# A minibinder against DNA ligase D 3'-phosphoesterase domain-containing protein

Target sequence: MARARFVVHEHAARRAGLHYDLRIEMDGVLKDWAFRKPPPIEPGVKRYGVQQEDHDLSWLDFEGEIKEGYGAGTMKIWDKGEYELLEMDKEKMVLRLYGSKLRGRYILLRFKDGWLFFKTGV

Starting binder sequence: SEVRRRIEALIERFEREGGDSPSSFQRLVRDVERELKRAGVEPNEYLYEAFLIAAEYGEAVVDGEMTPALARRLQRRHVAALRRFAETLQ

A model of the two together, with the target as the first chain:
């Protein structure tokens, strides 16, 4: 399976407050989920997030201040790396992440009005 | 605008339905998201705030930390942000 890229941004948004954006490269765009807490590094923790609009690939390496608009605030890279897509359907994505913090087998799972994100193994 | 009216109607439905049940709130979040996607509405700071309050709500449920007081507070904050967003649509 081909490897693609991912990034997690720590976003201190002026209006919305601190959150974490998981962005994965797929089909020429970044698929984007926002979480209130950091993505889980260890098994046994599930994060609930909401999917947002696709973002341009230029966000993969972005750090800095966003001065205007709905995302105004500061954005830092919290983790980045490559991933492999192991399984996918409309309700679930199984990923292998090769980040500095996020490493191993992860699931993004549709759950009610959002998504769960959690580590299942190495 | 038509999108503004639809969003306001969804808020009113939520409030009529008791306004504090988990299923009623989840339906509001889902139906608003559907309307925005259908209409292609650009997000702004109020909509972004509403999305993250919904994420905060879901996280508290998943972590087992939800209380009735917290649920009511987050639901009210979400609705307030959504109303401010709707005001920007006209």
């Amino acid at each position: 399976m081909a490897r693609a890229r991912f990034v997690v941004h720590e976003h201190a948004a002026r209006r919305a407050g601190l959150h974490y954006d998981l962005r994965i490269e797929m089909d020429g765009v970044l698929k984007d989920w926002a979480f209130r807490k950091p993505p889980p590094i260890e098994p046994g923790v599930k994060r609930y997030g909401v999917q947002q609009e696709d973002h341009d690939l230029s966000w993969l390496d972005f750090e800095g201040e966003i001065k205007e608009g709905y995302g105004a605030g500061t954005m830092k890279i919290w983790d980045k790396g490559e991933y492999e897509l192991l399984e996918m359907d409309k309700e679930k994505m199984v990923l292998r992440l090769y980040g500095s913090k996020l490493r191993g087998r992860y699931i993004l799972l549709r759950f009610k009005d959002g998504w769960l994100f959690f580590k299942t193994g190495v | 605008s038509e999108v503004r009216r639809r969003i306001e109607a969804l808020i009113e439905r939520f409030e009529r339905e008791g306004g504090d049940s988990p299923s009623s709130f989840q339906r509001l979040v889902r139906d608003v998201e559907r309307e925005l996607k259908r209409a292609g509405v650009e997000p702004n700071e109020y909509l972004y705030e509403a999305f993250l309050i919904a994420a905060e709500y879901g996280e508290a449920v998943v972590d087992g930390e939800m209380t009735p007081a917290l649920a009511r507070r987050l639901q009210r904050r979400h609705v307030a942000a959504l109303r401010r967003f709707a005001e920007t649509l006209q």

All structures and effects on binding were computed, and none was tested experimentally.

## 1. Mutant F51I/A55R

In binder helix 3, Phe51 grazed target Val50, and Ala55 packed against it. The predicted verdict on F51I/A55R was destabilizing for binding, so the starting design remained the current lead. No reliable complex emerged. Arginine may have crowded the space beside target Val50, but neither substitution was tested alone.

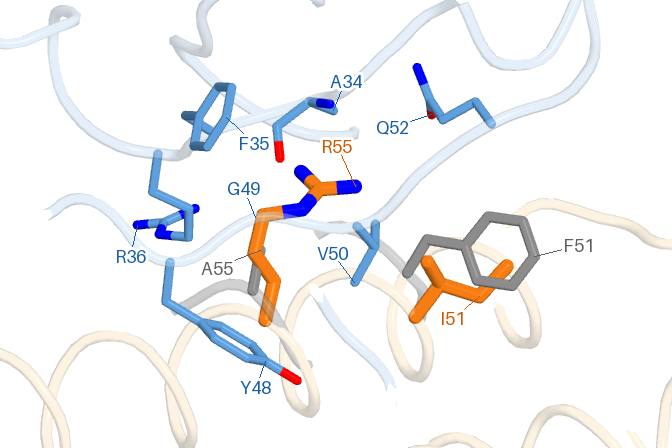
F51I/A55R near target Arg36, Val50 and Gln52, with old side chains gray, new ones orange and target residues blue. The close-ups each come from a single predicted structure, whose polar contacts are dashed; the discussion ignores those that don't recur across predictions.

## 2. Mutant V62A

Binder Val62, late in helix 3, rested against target Tyr48. Against this target, V62A made for a worse predicted binder. The mutant could not be placed with confidence; alanine was probably too short to cover the aromatic ring.

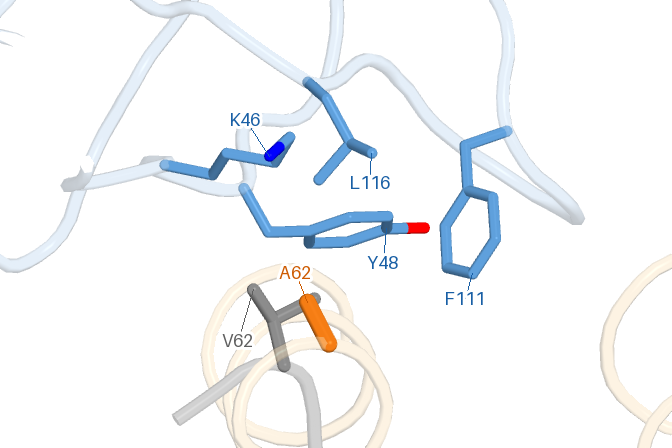
V62A beside target Lys46, Tyr48, Phe111 and Leu116.

## 3. Mutant L52I

Leu52, in binder helix 3, contacted target Ala16 and His19. Relative to the current lead, L52I was predicted to bind far better, and it was carried forward. Isoleucine kept both contacts and added target Arg36. Since the two side chains are isomers, the gain probably reflected shape, with branching nearer the backbone fitting this surface better.

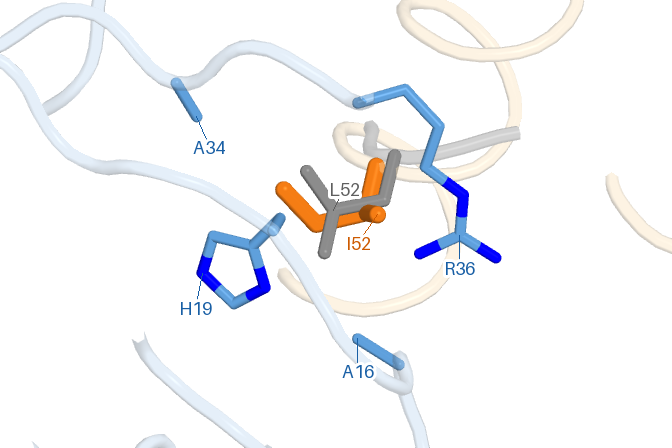
L52I among target Ala16, His19, Ala34 and Arg36.

## 4. Mutant V62S

In the current lead, binder Val62 lay against target Lys46, Tyr48 and Leu116. The binder bearing V62S fell far short of that lead in the predictions. Its placement was uncertain. Like alanine, the small, polar serine presumably lacked the nonpolar bulk this patch needed.

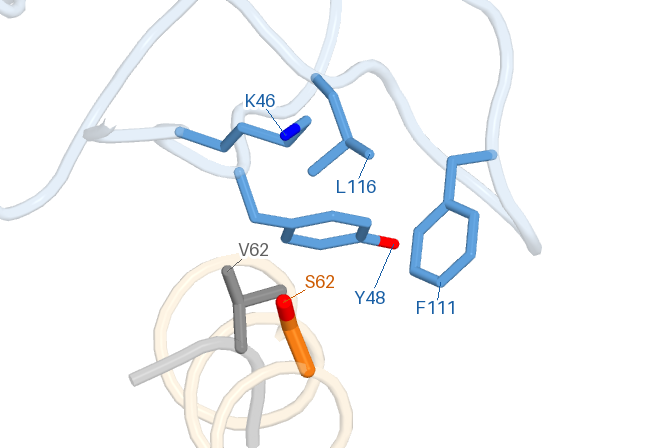
V62S beside target Lys46, Tyr48, Phe111 and Leu116.

## 5. Mutant E56D

Glu56, in binder helix 3, packed against target Arg36 and formed a salt bridge with it. Engineered into the current lead, E56D greatly loosened predicted binding. Aspartate retained both interactions, and binder Glu45 gained a salt bridge to target Arg15. The contacts therefore did not explain the loss, although the shorter side chain may have strained the pairing.

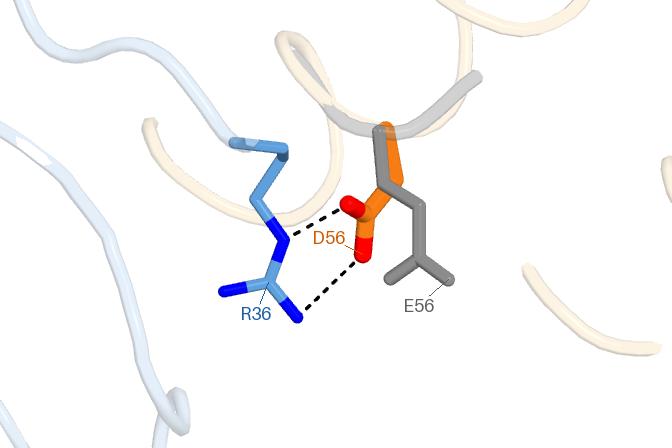
E56D next to target Arg36.

## 6. Mutant N44V

Asn44, in the binder loop preceding helix 3, only brushed target Tyr70. N44V was judged destabilizing for modeled binding. Valine packed against that tyrosine, but binder Pro43 lost contact with target Glu53, and binder Glu45 and Tyr46 lost their packing against target Arg15. These losses around the loop may have outweighed the packing gained here and elsewhere.

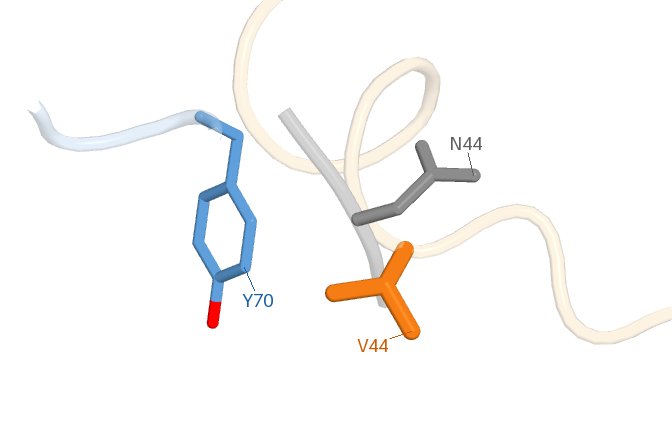
N44V next to target Tyr70.

## 7. Mutant G58I

Gly58, in binder helix 3, made marginal contact with target Tyr48. G58I made for a far worse predicted binder. No dependable pose was found, possibly because a branched side chain could not fit where glycine had let the helix approach closely.

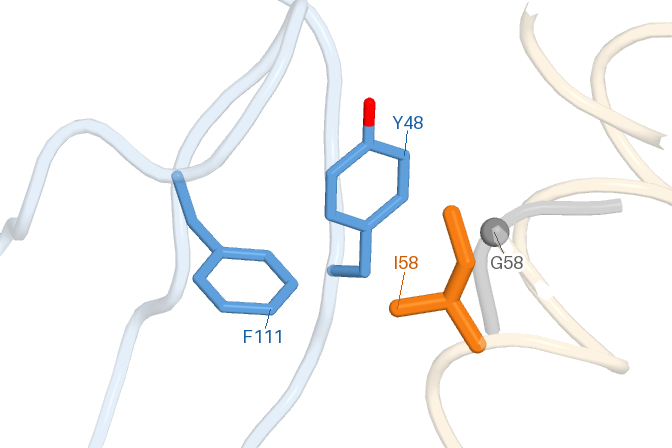
G58I near target Tyr48 and Phe111.

## 8. Mutant E33I

Glu33, in binder helix 2, lay just within reach of target Arg110 and Asp113. Compared with the current lead, E33I was expected to bind far better, and it was retained alongside L52I. Isoleucine itself only grazed target Glu53, which binder Pro43 no longer contacted. However, binder Pro22 gained packing against target Tyr48 and Lys112, and binder Ser23 hydrogen-bonded to that lysine's backbone. The benefit thus seemed indirect: removing a negative charge near target Asp113 may have let helix 2 settle differently.

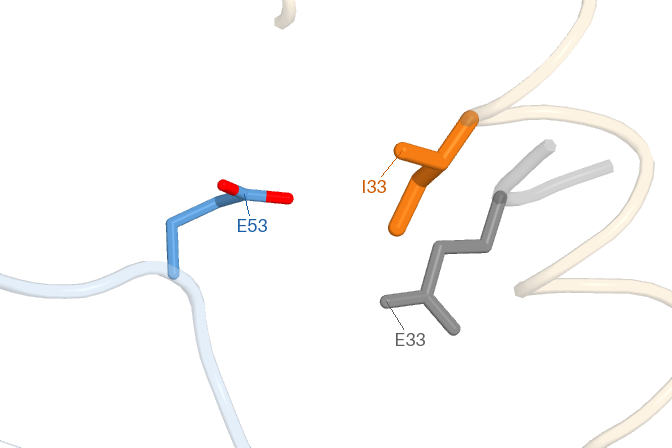
E33I near target Glu53, with the old binder laid onto the new pose.

## 9. Mutant F51Y

Binder Phe51 now packed against target Val50 and Gln52. The binder bearing F51Y was predicted to perform like the current lead and was not adopted. Tyrosine kept target Gln52 while trading target Val50 for Tyr70, apparently an even exchange.

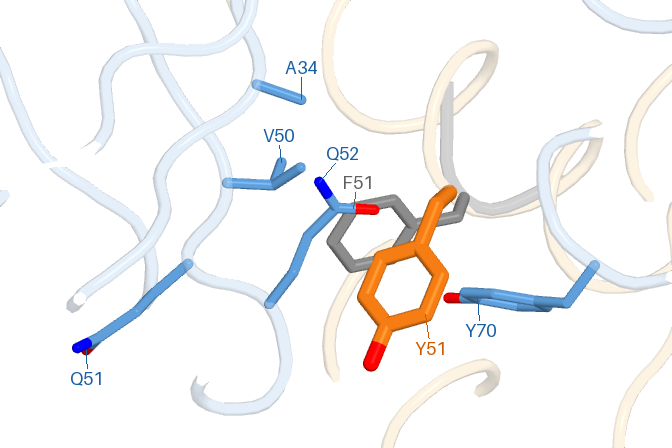
F51Y among target Val50, Gln52 and Tyr70.

## 10. Mutant G58F

Binder Gly58 still scarcely touched target Tyr48. Introduced into the current lead, G58F sharply weakened computed binding. The ring packed against target Tyr48, Asp113 and Gly114, and new hydrogen bonds appeared elsewhere, but the binder Pro22 and Ser23 contacts that had accompanied E33I disappeared. As with isoleucine, bulk here probably interfered with the seating of the binder.

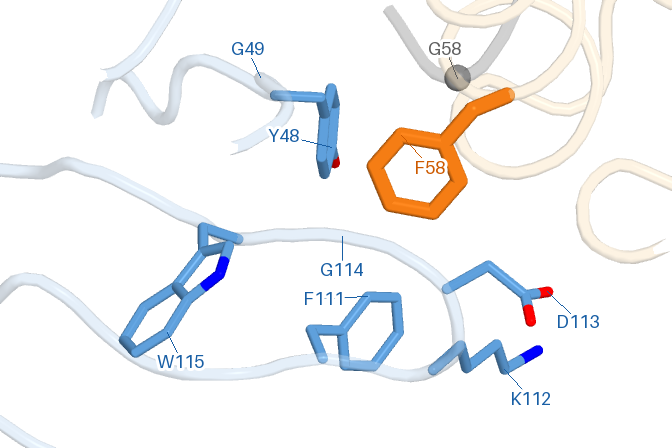
G58F beside target Tyr48, Lys112, Asp113 and Gly114.

## 11. Mutant Y48R

The binder's own Tyr48, in helix 3, hydrogen-bonded to target His11, His19 and Asp21, with packing that extended to target Ala13, Ala16 and Tyr70. The computed verdict on Y48R was neutral for binding, and tyrosine stayed. Arginine preserved the histidine hydrogen bonds and formed a salt bridge with target Asp21. Reduced packing and proximity to the positively charged target Arg23 may have canceled that advantage.

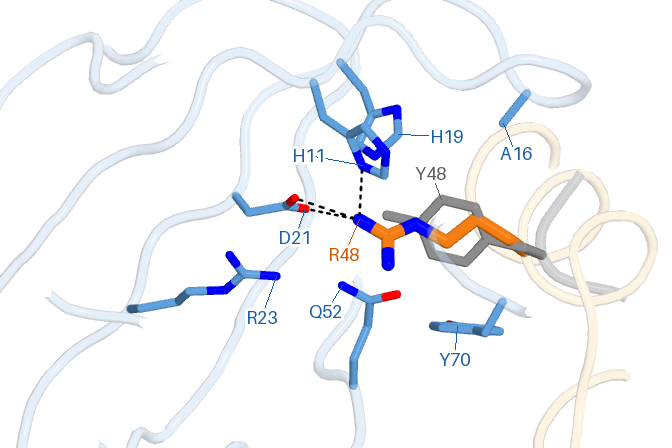
Y48R among target His11, His19, Asp21, Arg23 and Tyr70.

## 12. Mutant A55E

Binder Ala55 sat against target Val50. A55E made for a worse binder in the predictions. Glutamate contacted target Arg36, Gly49 and Val50 and hydrogen-bonded to the arginine's backbone. Meanwhile, binder Ile52 lost target Arg36, and binder Arg27 lost a salt bridge to target Asp113. The larger side chain apparently made its contacts at the expense of existing ones.

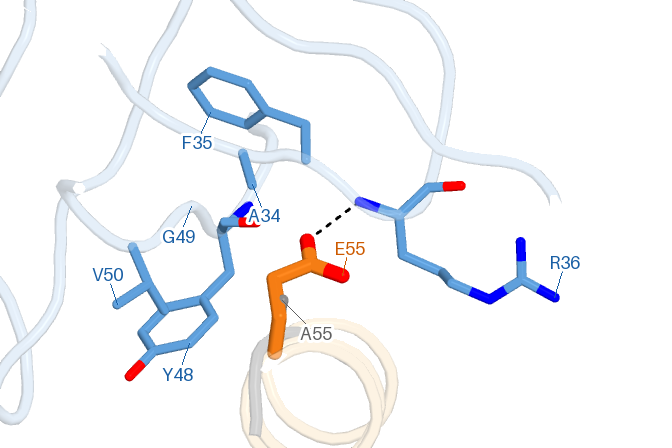
A55E near target Arg36, Gly49 and Val50.

## 13. Mutant N44Y/A55Y

Binder Asn44 skimmed target Gly69 and Tyr70, while binder Ala55 met target Val50. Relative to the current lead, N44Y/A55Y was predicted to bind far worse. The complex could not be modeled reliably. Crowding was plausible at either site, and the blame could not be divided.

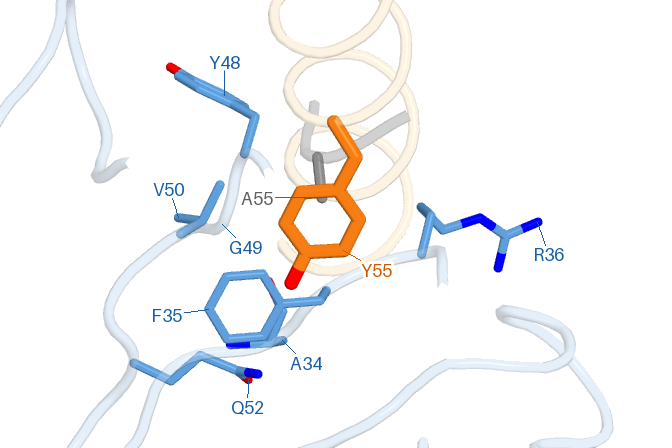
The A55Y substitution near target Ala34, Arg36 and Val50.

## 14. Mutant I52G

Binder Ile52 nestled against target Ala16, His19 and Arg36. The binder bearing I52G underperformed the current lead by a wide predicted margin. No trustworthy pose resulted. Glycine removed the packing side chain and tends to destabilize helices, either of which could have contributed.

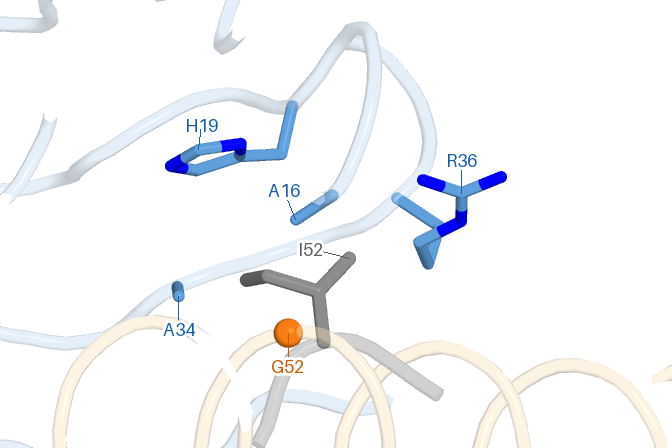
I52G among target Ala16, His19, Ala34 and Arg36.

## 15. Mutant N44M

Binder Asn44 made only glancing contact with target Gly69 and Tyr70. Built into the current lead, N44M greatly loosened modeled binding. Methionine packed against target Glu53 and Tyr70, but in binder helix 2, Pro22 lost its packing on target Lys112, Ser23 its packing on target Asp113, and Gln26 its hydrogen bond to target Tyr48. As with valine, a local hydrophobic gain seemed to unsettle other contacts.

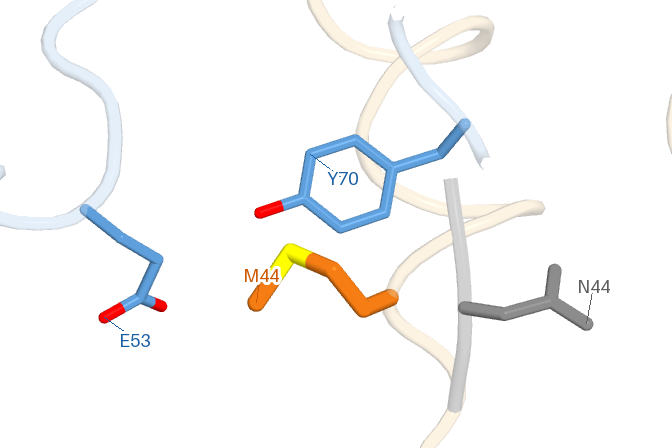
N44M near target Glu53 and Tyr70, with the old binder laid onto the new pose.

## 16. Mutant F51V/E59Q

Binder Phe51 contacted target Val50 and Gln52. Farther along the same helix, Glu59 packed against target Lys37 and Arg47, formed a salt bridge with the latter and hydrogen-bonded to the backbone of target Tyr48. The predicted verdict on F51V/E59Q was stabilizing for binding, and both substitutions were kept.

Valine retained only target Val50. Glutamine gave up the salt bridge, kept the other contacts and added a hydrogen bond to the backbone of target Lys46. Elsewhere, binder Tyr48 lost its hydrogen bond to target His11, binder Ala55 its packing on target Val50, and binder Glu65 its salt bridge to target Lys37. The amide's ability to donate a hydrogen bond may have helped, but neither substitution could be credited alone.

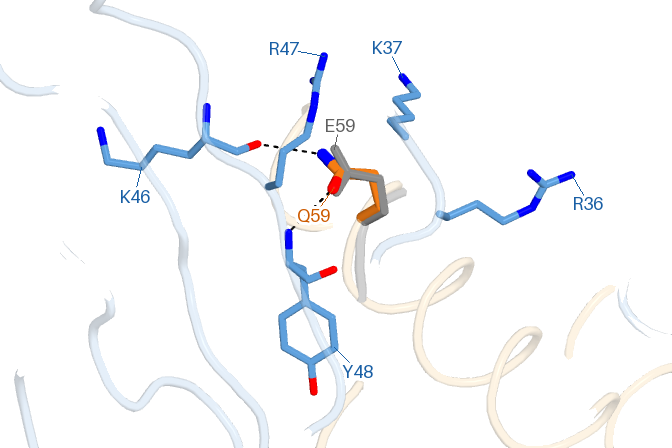
The E59Q substitution among target Lys37, Lys46, Arg47 and Tyr48.

## The final design and what the target favored

The best design carried E33I/F51V/L52I/E59Q and was predicted to bind far better than the starting design, through a confidently modeled interface.

Final binder sequence: SEVRRRIEALIERFEREGGDSPSSFQRLVRDVIRELKRAGVEPNEYLYEAVIIAAEYGQAVVDGEMTPALARRLQRRHVAALRRFAETLQ

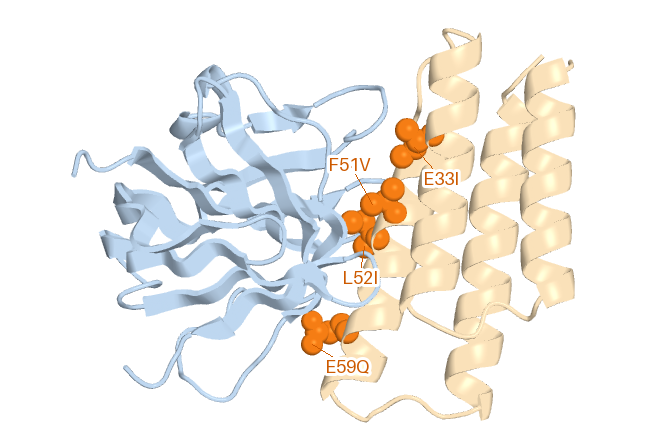
The final complex, with the target pale blue, the binder pale orange and the side chains of E33I/F51V/L52I/E59Q as orange spheres.

The predictions favored an interface built on binder helix 3, with branched nonpolar side chains at two sites: Ile52 against target Ala16, His19 and Arg36, and Val62 against target Lys46, Tyr48 and Leu116. Binder position 48 accepted tyrosine or arginine as a polar partner for target His19 and Asp21, while position 56 preferred glutamate to aspartate opposite target Arg36. Binder Val51 and Gln59 were favored as a pair. Salt bridges from binder Glu45, Glu49 and Asp63 to target Arg14, Arg15 and Lys37, respectively, were present but never probed by substitution.

Binder helix 2 supplied a second surface, where Pro22, Ser23, Gln26 and Arg30 met the region around target Tyr48, Lys112 and Asp113, apparently helped by isoleucine at binder position 33.

The predictions disfavored shrinking binder residues 52, 56 or 62, enlarging Gly58, placing glutamate or probably other large residues at 55, and making Asn44 hydrophobic. Added local contacts often failed to improve predicted binding when established ones were lost elsewhere.